The starting design was a 93-residue minibinder that sat against an RNA recognition motif domain-containing protein from Taibaiella, using its first strand and second helix.

Target sequence: MNIFVGNLTAIVQLKHLRNLFSKFGSVSRVMIIRESRAILPRIFCWVVMKERADALRAIKTLDHSEFMQRTILVNEAVLVSDTK

Starting binder: DDDDDVEIELKITIEEDDGGRIITITLTVRDPDDNITVTSRFPLPDGEDVSEAIRTQIKRVAREVIRRVGDEEEAEMLKSVFDYRLELLDLPQ

Folding the sequences together gives this model.
């Protein structure tokens, strides 16, 4: 199951995100997307968890929580065009 | 396993010159096995929609990065990531 994480601090590293989500279950992959300041200076993360139940629990627990002094946003990564 | 973890850098630079804007989009994908960088640099005349031009060029550089990725599972995942990220760019801001 694919998880989107937004509003991350600029100093976040792969290990921080892997450790955070590993508390909920098996993490298959972590991807950090770093967008430079020109248009949209944001740090995002894509987390792939093996078990959907663990991913849903992670989303419920972590969404709007504090992580590394920022309130992070956590939701299932589903394309809007695919949800119809 | 952290061997499959990926860092993605998307850099968007807008420079102004006498005839309009020059936009540079650089997409880098790094993991333990790969370090792929694709750059698109293009002029945007005054009056053109910047957001639409950027979206189009991000799609182009993303396709090229995905084509260069050797691991099929990583390539498929990157496609999903960039498709989702492009949907976010469609929001009015």
């Amino acid at each position: 199951m694919n998880i989107f994480v937004g509003n991350l601090t600029a100093i976040v590293q792969l290990k921080h995100l892997r450790n955070l989500f590993s508390k909920f279950g098996s993490v298959s992959r972590v991807m950090i997307i770093r967008e430079s300041r020109a248009i949209l200076p944001r740090i995002f993360c894509w987390v792939v968890m093996k078990e959907r139940a663990d991913a849903l629990r992670a989303i419920k627990t972590l969404d709007h929580s504090e992580f590394m002094q920022r309130t992070i946003l956590v939701n299932e990564a589903v394309l809007v065009s695919d949800t119809k | 396993d952290d061997d499959d973890d990926v860092e993605i850098e998307l850099k968007i630079t807008i420079e102004e010159d006498d005839g309009g804007r020059i936009i540079t989009i650089t997409l880098t994908v790094r993991d333990p096995d790969d370090n792929i960088t694709v750059t698109s640099r293009f002029p945007l005349p005054d009056g053109e929609d910047v957001s639409e031009a950027i979206r189009t060029q991000i799609k182009r550089v993303a396709r090229e990065v995905i084509r260069r990725v050797g691991d099929e599972e990583e390539a498929e995942m990157l496609k999903s990531v960039f498709d989702y990220r492009l949907e976010l760019l469609d929001l009015p801001q």

All structures and effects on binding described here came from computation, not experiment.

Binder Val6, Ile8 and Leu10 formed backbone hydrogen bonds along the target strand running from Val30 to Ser36. Nearby, binder Asp5 and Glu7 made salt bridges to target Arg18 and Arg34, respectively. On the binder's second helix, Met77, Val81, Tyr84, Arg85 and Leu88 covered a largely hydrophobic face of the target's sheet, including Phe4, Met31, Ile33, Phe44 and Trp46.

## Mutant 1: D1S/I58K

D1S/I58K was predicted to stabilize the complex and became the running best. Ser1 kept the backbone hydrogen bond to target Arg18. In the binder's first helix, Ile58 had made no lasting contact, whereas Lys58 formed a salt bridge with target Glu35, though near the like-charged Arg37. That bridge plausibly explained the gain, but neither mutation was tested alone.

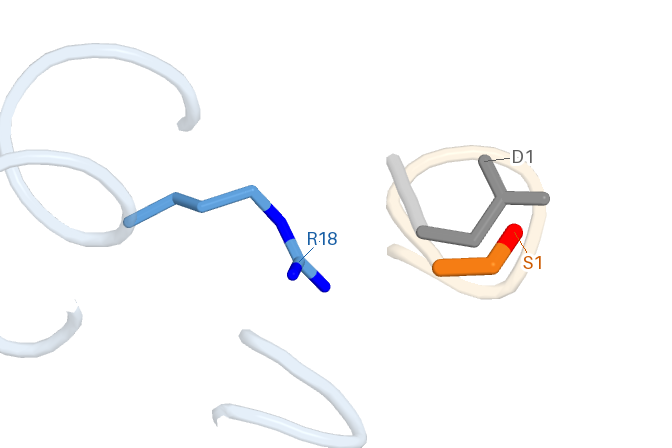
D1S beside target Arg18, with the old side chain in gray, the new one in orange and the target in blue. Throughout, dashed lines are the polar contacts of just the one model drawn; the text counts only contacts that most of the models share.

## Mutant 2: D2P

D2P left the modelled interface about as good as before and was not kept. Proline touched target Arg18 as aspartate had, and a new backbone hydrogen bond from binder Ser1 to target Ser28 brought no evident benefit.

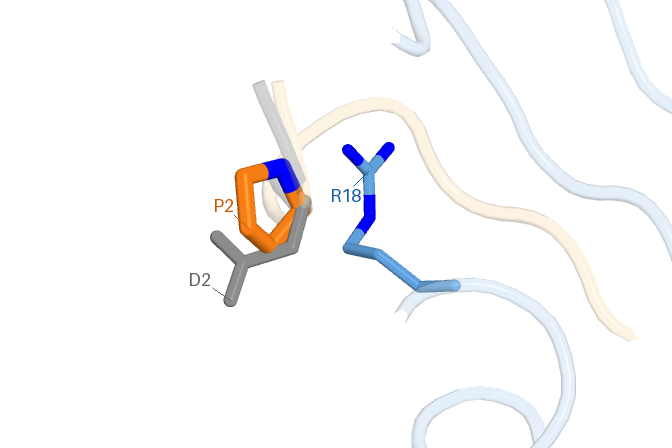
D2P next to target Arg18.

## Mutant 3: L10I

L10I was expected neither to help nor to hurt, so the running best stood. Both isomers lay against target Glu35 and preserved the strand pairing with Arg34 and Ser36.

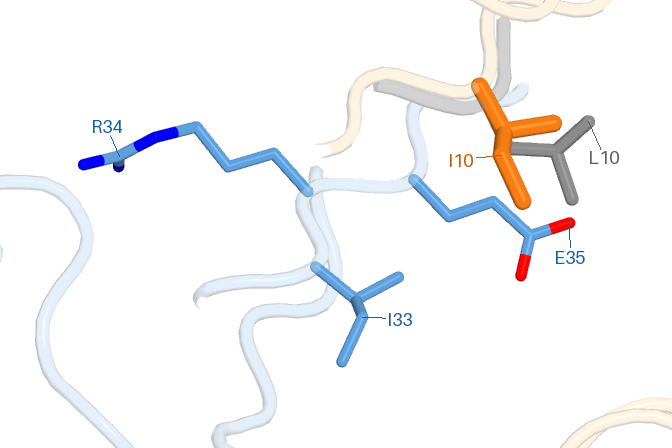
L10I with target Ile33, Arg34 and Glu35.

## Mutant 4: L78A

With L78A the modelled interface deteriorated, and leucine was retained. Leu78, in the binder's second helix, had rested on target Met31, which alanine hardly reached. Binder Val81 also lost contact with that methionine, suggesting that the shorter side chain left a hydrophobic patch poorly covered.

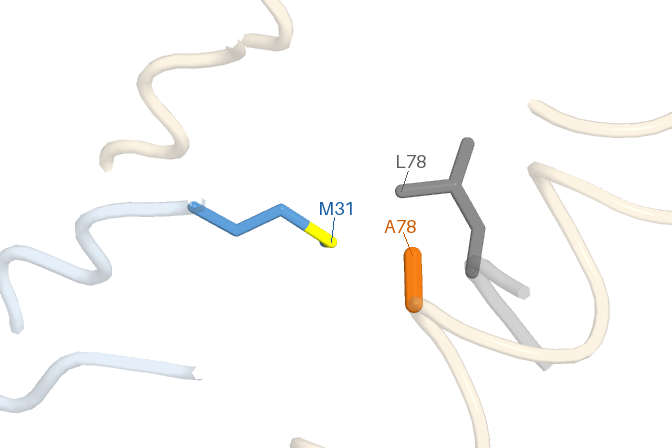
L78A and target Met31.

## Mutant 5: E9H/P92D

E9H/P92D was predicted to destabilize the complex and was dropped. On the binder strand, His9 leaned on target Arg34, which glutamate had only grazed. In the binder's tail, Asp92 lost proline's faint contact with target Arg37. These small changes did not clearly explain the decline.

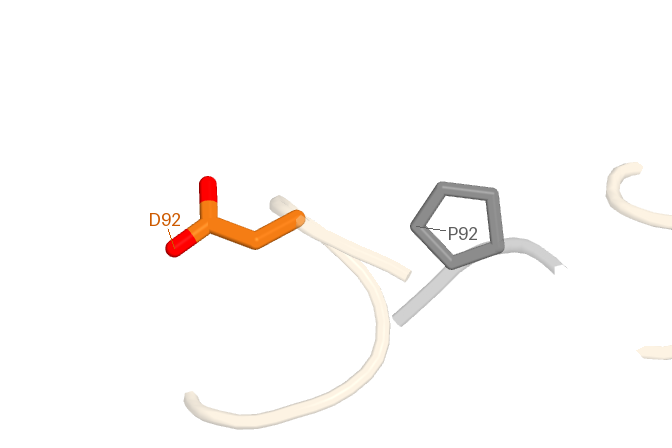
P92D, with the old binder laid onto the new pose and no target residue near enough to draw.

## Mutant 6: R85Y

The modelled interface improved with R85Y, which was carried forward. Binder Arg85 had formed a salt bridge with target Glu35 and touched Phe44. Tyrosine hydrogen-bonded to Glu35 instead, while its ring met target Ile33, Phe44 and Trp46. It probably suited this spot because it covered more hydrophobic surface and still offered the acid a polar partner. Binder Phe82 also gained contact with target Ile33, although binder Leu78 lost its hold on target Met31.

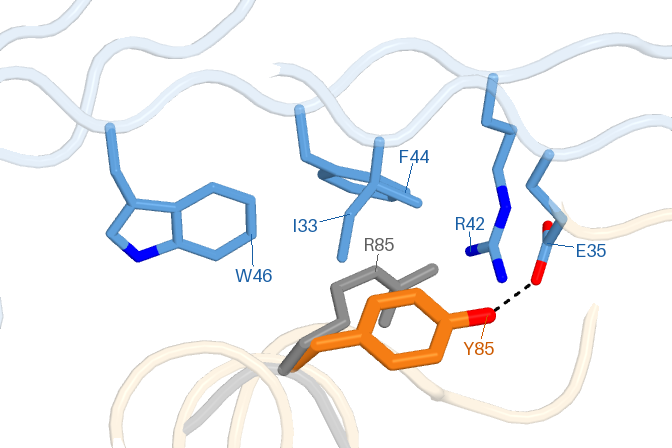
R85Y among target Ile33, Glu35, Arg42, Phe44 and Trp46.

## Mutant 7: I8D/D83M

I8D/D83M was expected to hurt badly and was discarded. Binder Ile8 had covered target Ile33 and paired with the backbone of Ile32 and Arg34. In a shifted pose, Asp8 lost the Arg34 pairing and formed a salt bridge with target Arg29, while contacts near the binder's N-terminus disappeared. Binder residue 83 stayed peripheral. A charge at a hydrophobic strand position was thus the likelier cause, though it was not tested separately.

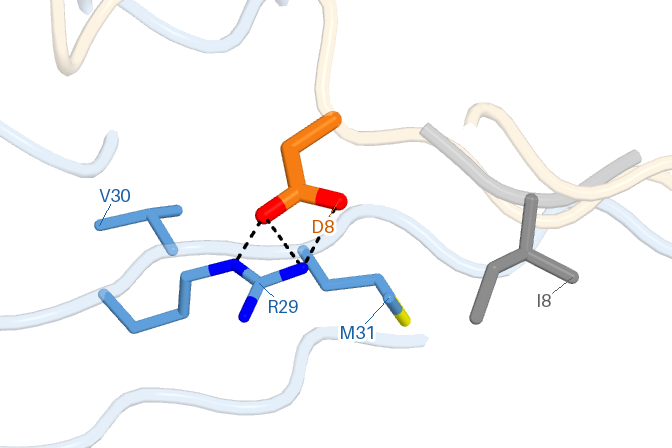
I8D near target Arg29, Val30 and Met31, with the old binder laid onto the new pose.

## Mutant 8: D2P/D83E

D2P/D83E had no appreciable predicted effect, and neither mutation was adopted. Pro2 again preserved the contact with target Arg18, with binder Ser1 bonding to target Ser28. Glu83, like the aspartate before it, only brushed target Leu79.

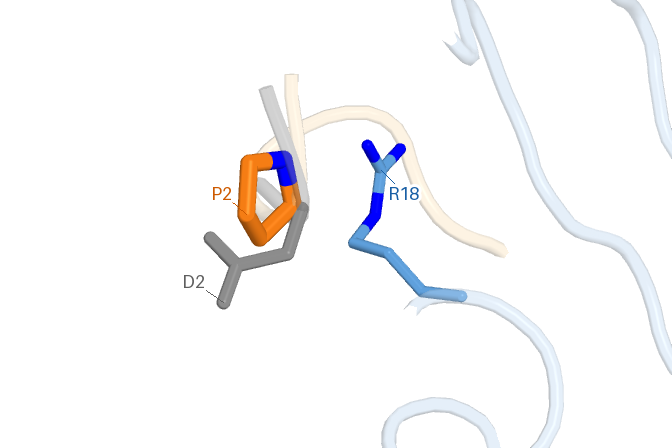
D2P alongside target Arg18.

## Mutant 9: L10I/M77D

L10I/M77D was expected to help, and both mutations joined the running best. Ile10 kept the strand pairing and added contact with target Ile33. On the second helix, Asp77 lay against target Arg29 and Met31 as methionine had, but also formed a salt bridge with the arginine. Since L10I alone had been neutral earlier, this charge pairing seemed the likelier source of the gain.

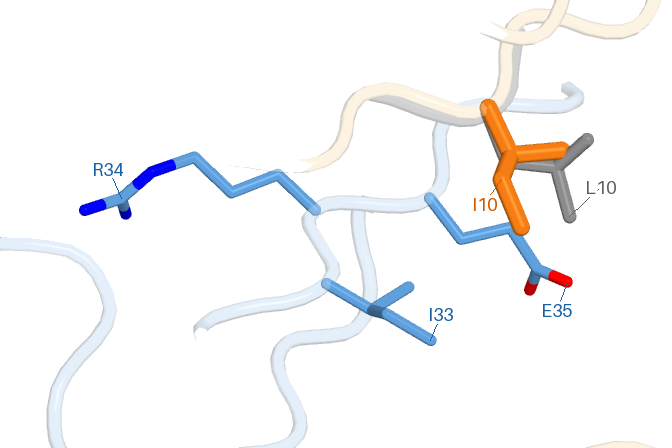
L10I beside target Ile33, Arg34 and Glu35.

## Mutant 10: E73D

Predicted stability held level with E73D, which was set aside. Either acid at this helix position made only glancing contact with target Arg29.

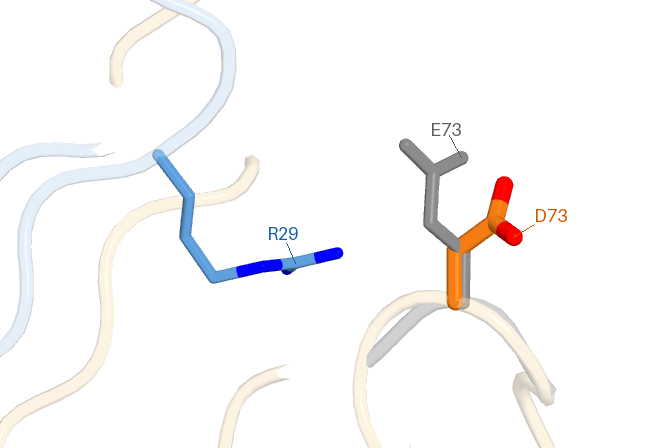
E73D near target Arg29.

## Mutant 11: E7I/L88M

E7I/L88M neither improved nor worsened the modelled interface and was not retained. Ile7 gave up the salt bridge to target Arg34, stayed on Leu14 and reached Ile32. Met88 kept leucine's contact with target Leu79 and added Val80. The extra hydrophobic contact may have offset the lost bridge.

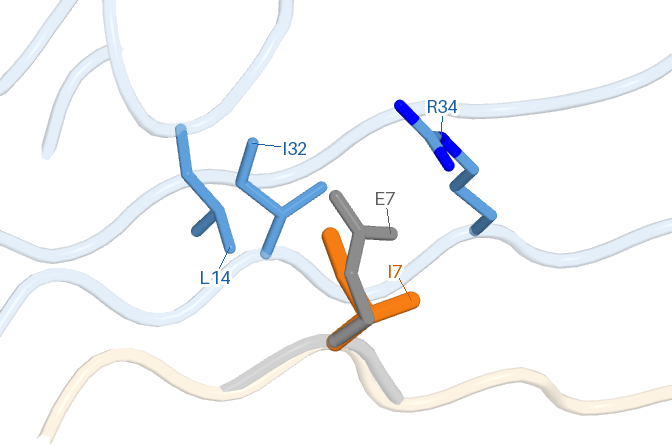
E7I with target Leu14, Ile32 and Arg34.

## Mutant 12: I14V/R63D

No real change was predicted for I14V/R63D, and the running best remained. Val14 lost isoleucine's marginal contact with target Arg37. Binder residue 63, in the first helix, did not engage the target with either charge.

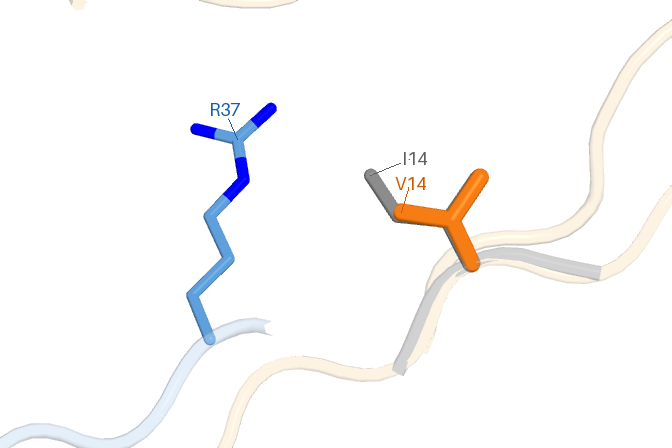
I14V and target Arg37.

## Mutant 13: E7I/E87R

E7I/E87R was expected to be neutral and was passed over. Ile7 again traded the bridge to target Arg34 for contact with Ile32. Binder residue 87 rested on target Leu79 as either glutamate or arginine, suggesting that its charge mattered little.

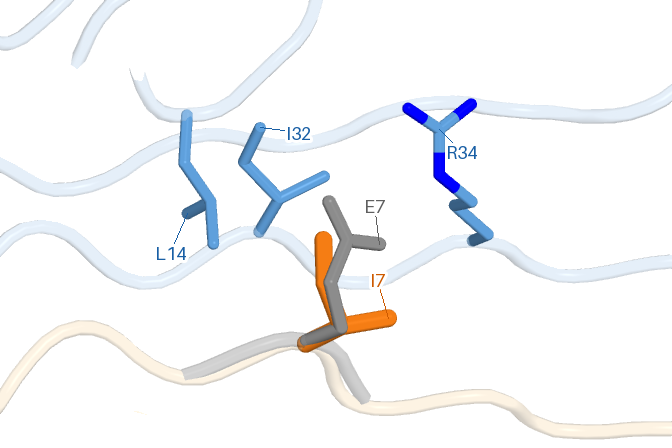
E7I among target Leu14, Ile32 and Arg34.

## Mutant 14: I8W/K11Y

The modelled interface deteriorated sharply with I8W/K11Y, which was rejected. Binder Ile8 had paired with target Ile32 and Arg34, but Trp8 paired with Val30 and Ile32, its side chain meeting Met31 instead of Ile33. Tyr11 lay on target Arg34, whereas lysine had skimmed Ser36. The strand had apparently slipped by two residues, perhaps because tryptophan was too bulky, although K11Y could have contributed.

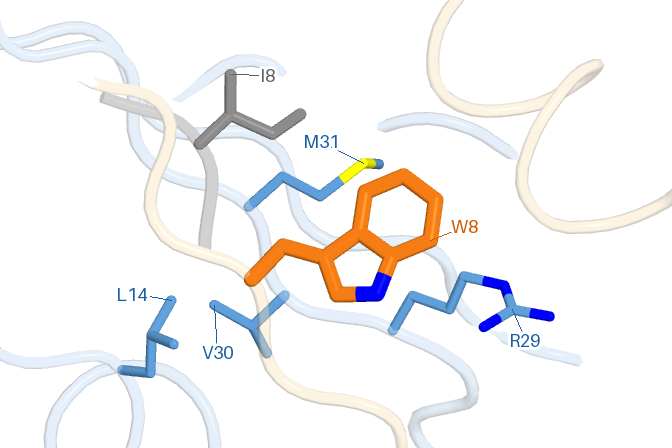
I8W near target Leu14, Arg29, Val30 and Met31, with the old binder laid onto the new pose.

## Mutant 15: L88M/Q93N

L88M/Q93N left predicted stability essentially unchanged and was not kept. Met88 again reached target Val80 as well as Leu79, while the binder's terminal residue stayed out of the interface. More contact with this target loop seemed to offer little.

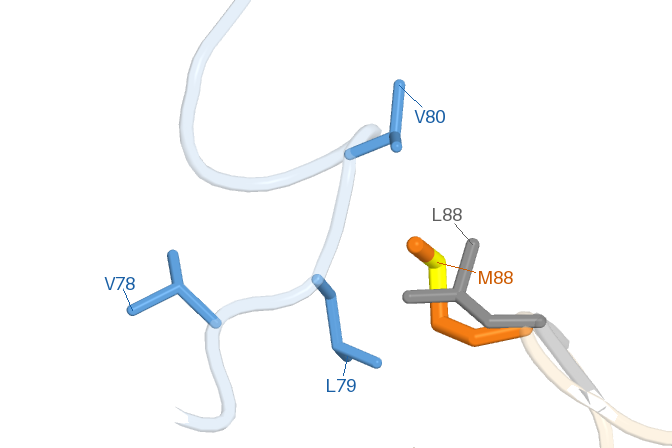
L88M beside target Val78, Leu79 and Val80.

## Mutant 16: I8V/F42Y

I8V/F42Y was predicted to match the running best and did not replace it. Val8 preserved both the backbone pairing with target Ile32 and Arg34 and the contact with Ile33, consistent with a site suited to compact, β-branched side chains. Binder residue 42, in the third strand, had no persistent target contact before or after.

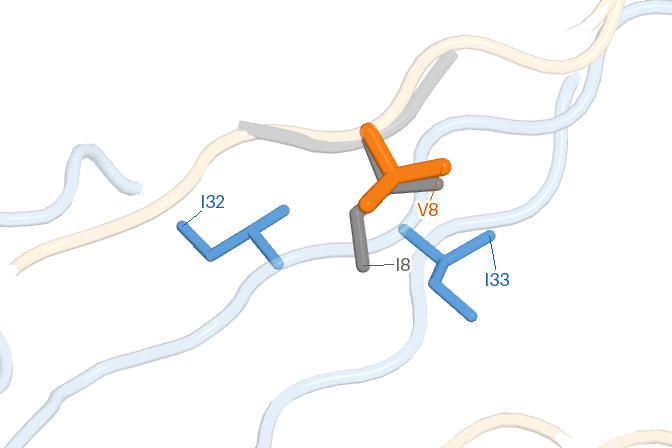
I8V with target Ile32 and Ile33.

## Mutant 17: V81K/Y84I

V81K/Y84I was predicted to destabilize the complex severely and was discarded. Binder Val81 had nestled among target Met31, Ile33 and Trp46; lysine lost Ile33 and hydrogen-bonded to target Asn2. Binder Tyr84 had spanned target Phe4, Trp46, Ala77 and Val78 and hydrogen-bonded to Asn75, whereas isoleucine reached only Trp46 and Leu79. The charge on a hydrophobic patch, the missing ring, or both could have been responsible.

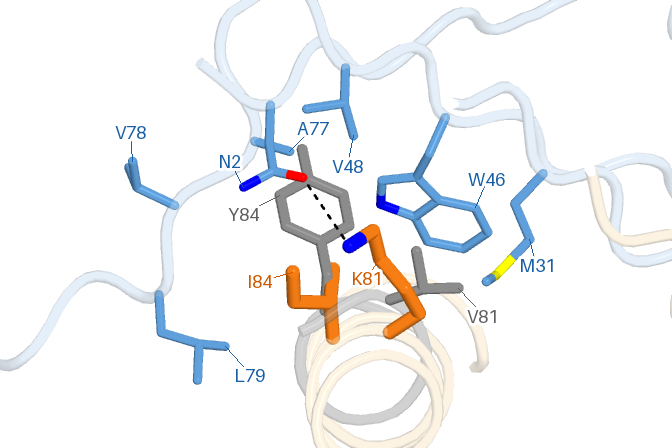
V81K/Y84I with target Asn2, Met31, Trp46, Val48, Ala77, Val78 and Leu79.

## Mutant 18: I10L

The reversion I10L made little difference to the modelled interface, so isoleucine stayed. Leucine lost contact with target Ile33 but kept the strand pairing. This supported M77D as the useful half of L10I/M77D.

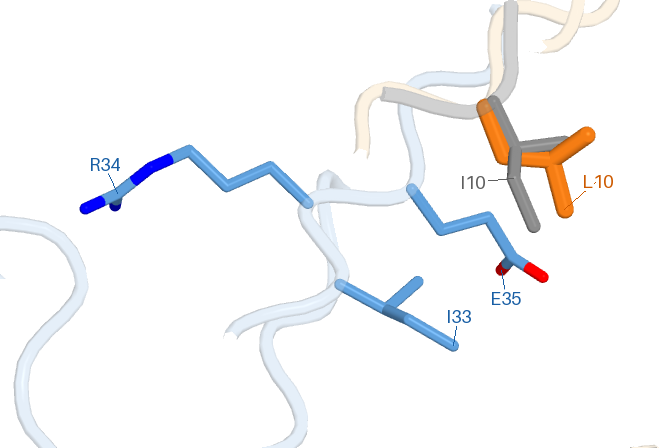
I10L next to target Ile33, Arg34 and Glu35.

## The overall best and what the target wants

The overall best was mutant 9, carrying D1S/L10I/I58K/M77D/R85Y. It was predicted to form a far more stable complex than the starting design, with a confidently modelled interface.

Final binder: SDDDDVEIEIKITIEEDDGGRIITITLTVRDPDDNITVTSRFPLPDGEDVSEAIRTQKKRVAREVIRRVGDEEEAEDLKSVFDYYLELLDLPQ

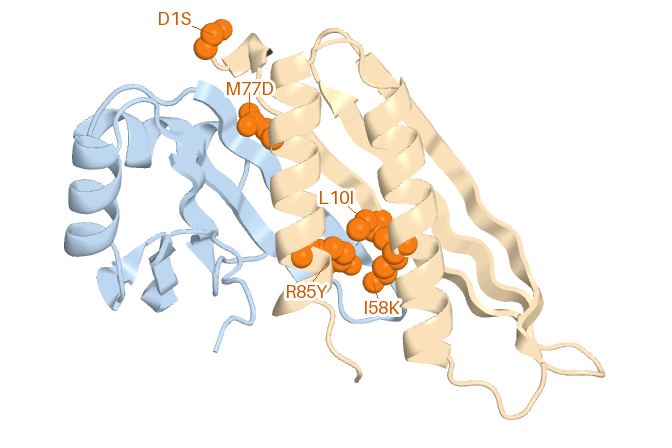
The final complex, with the target in pale blue, the binder in pale orange and side chains that differ from the start as orange spheres.

The predictions favor a binder strand paired in register with target Val30 to Ser36, with isoleucine or valine at binder position 8 and leucine or isoleucine at 10. Beside it, they favor a helix covering the target's hydrophobic sheet, with leucine rather than alanine at 78, valine at 81, and tyrosines at 84 and 85, whose rings meet target Trp46 and which hydrogen-bond to target Asn75 and Glu35. Complementary charges at the rim also appear useful: binder Asp77 facing target Arg29, and probably binder Lys58 facing target Glu35.

The changes to avoid are those that accompanied the largest predicted losses, though each came paired with another mutation: aspartate or tryptophan at binder position 8, lysine at 81, and removal of the ring at 84. Substitutions tried at binder positions 2, 7, 14, 42, 63, 73, 87, 88 and 93 appeared tolerated but offered no predicted gain.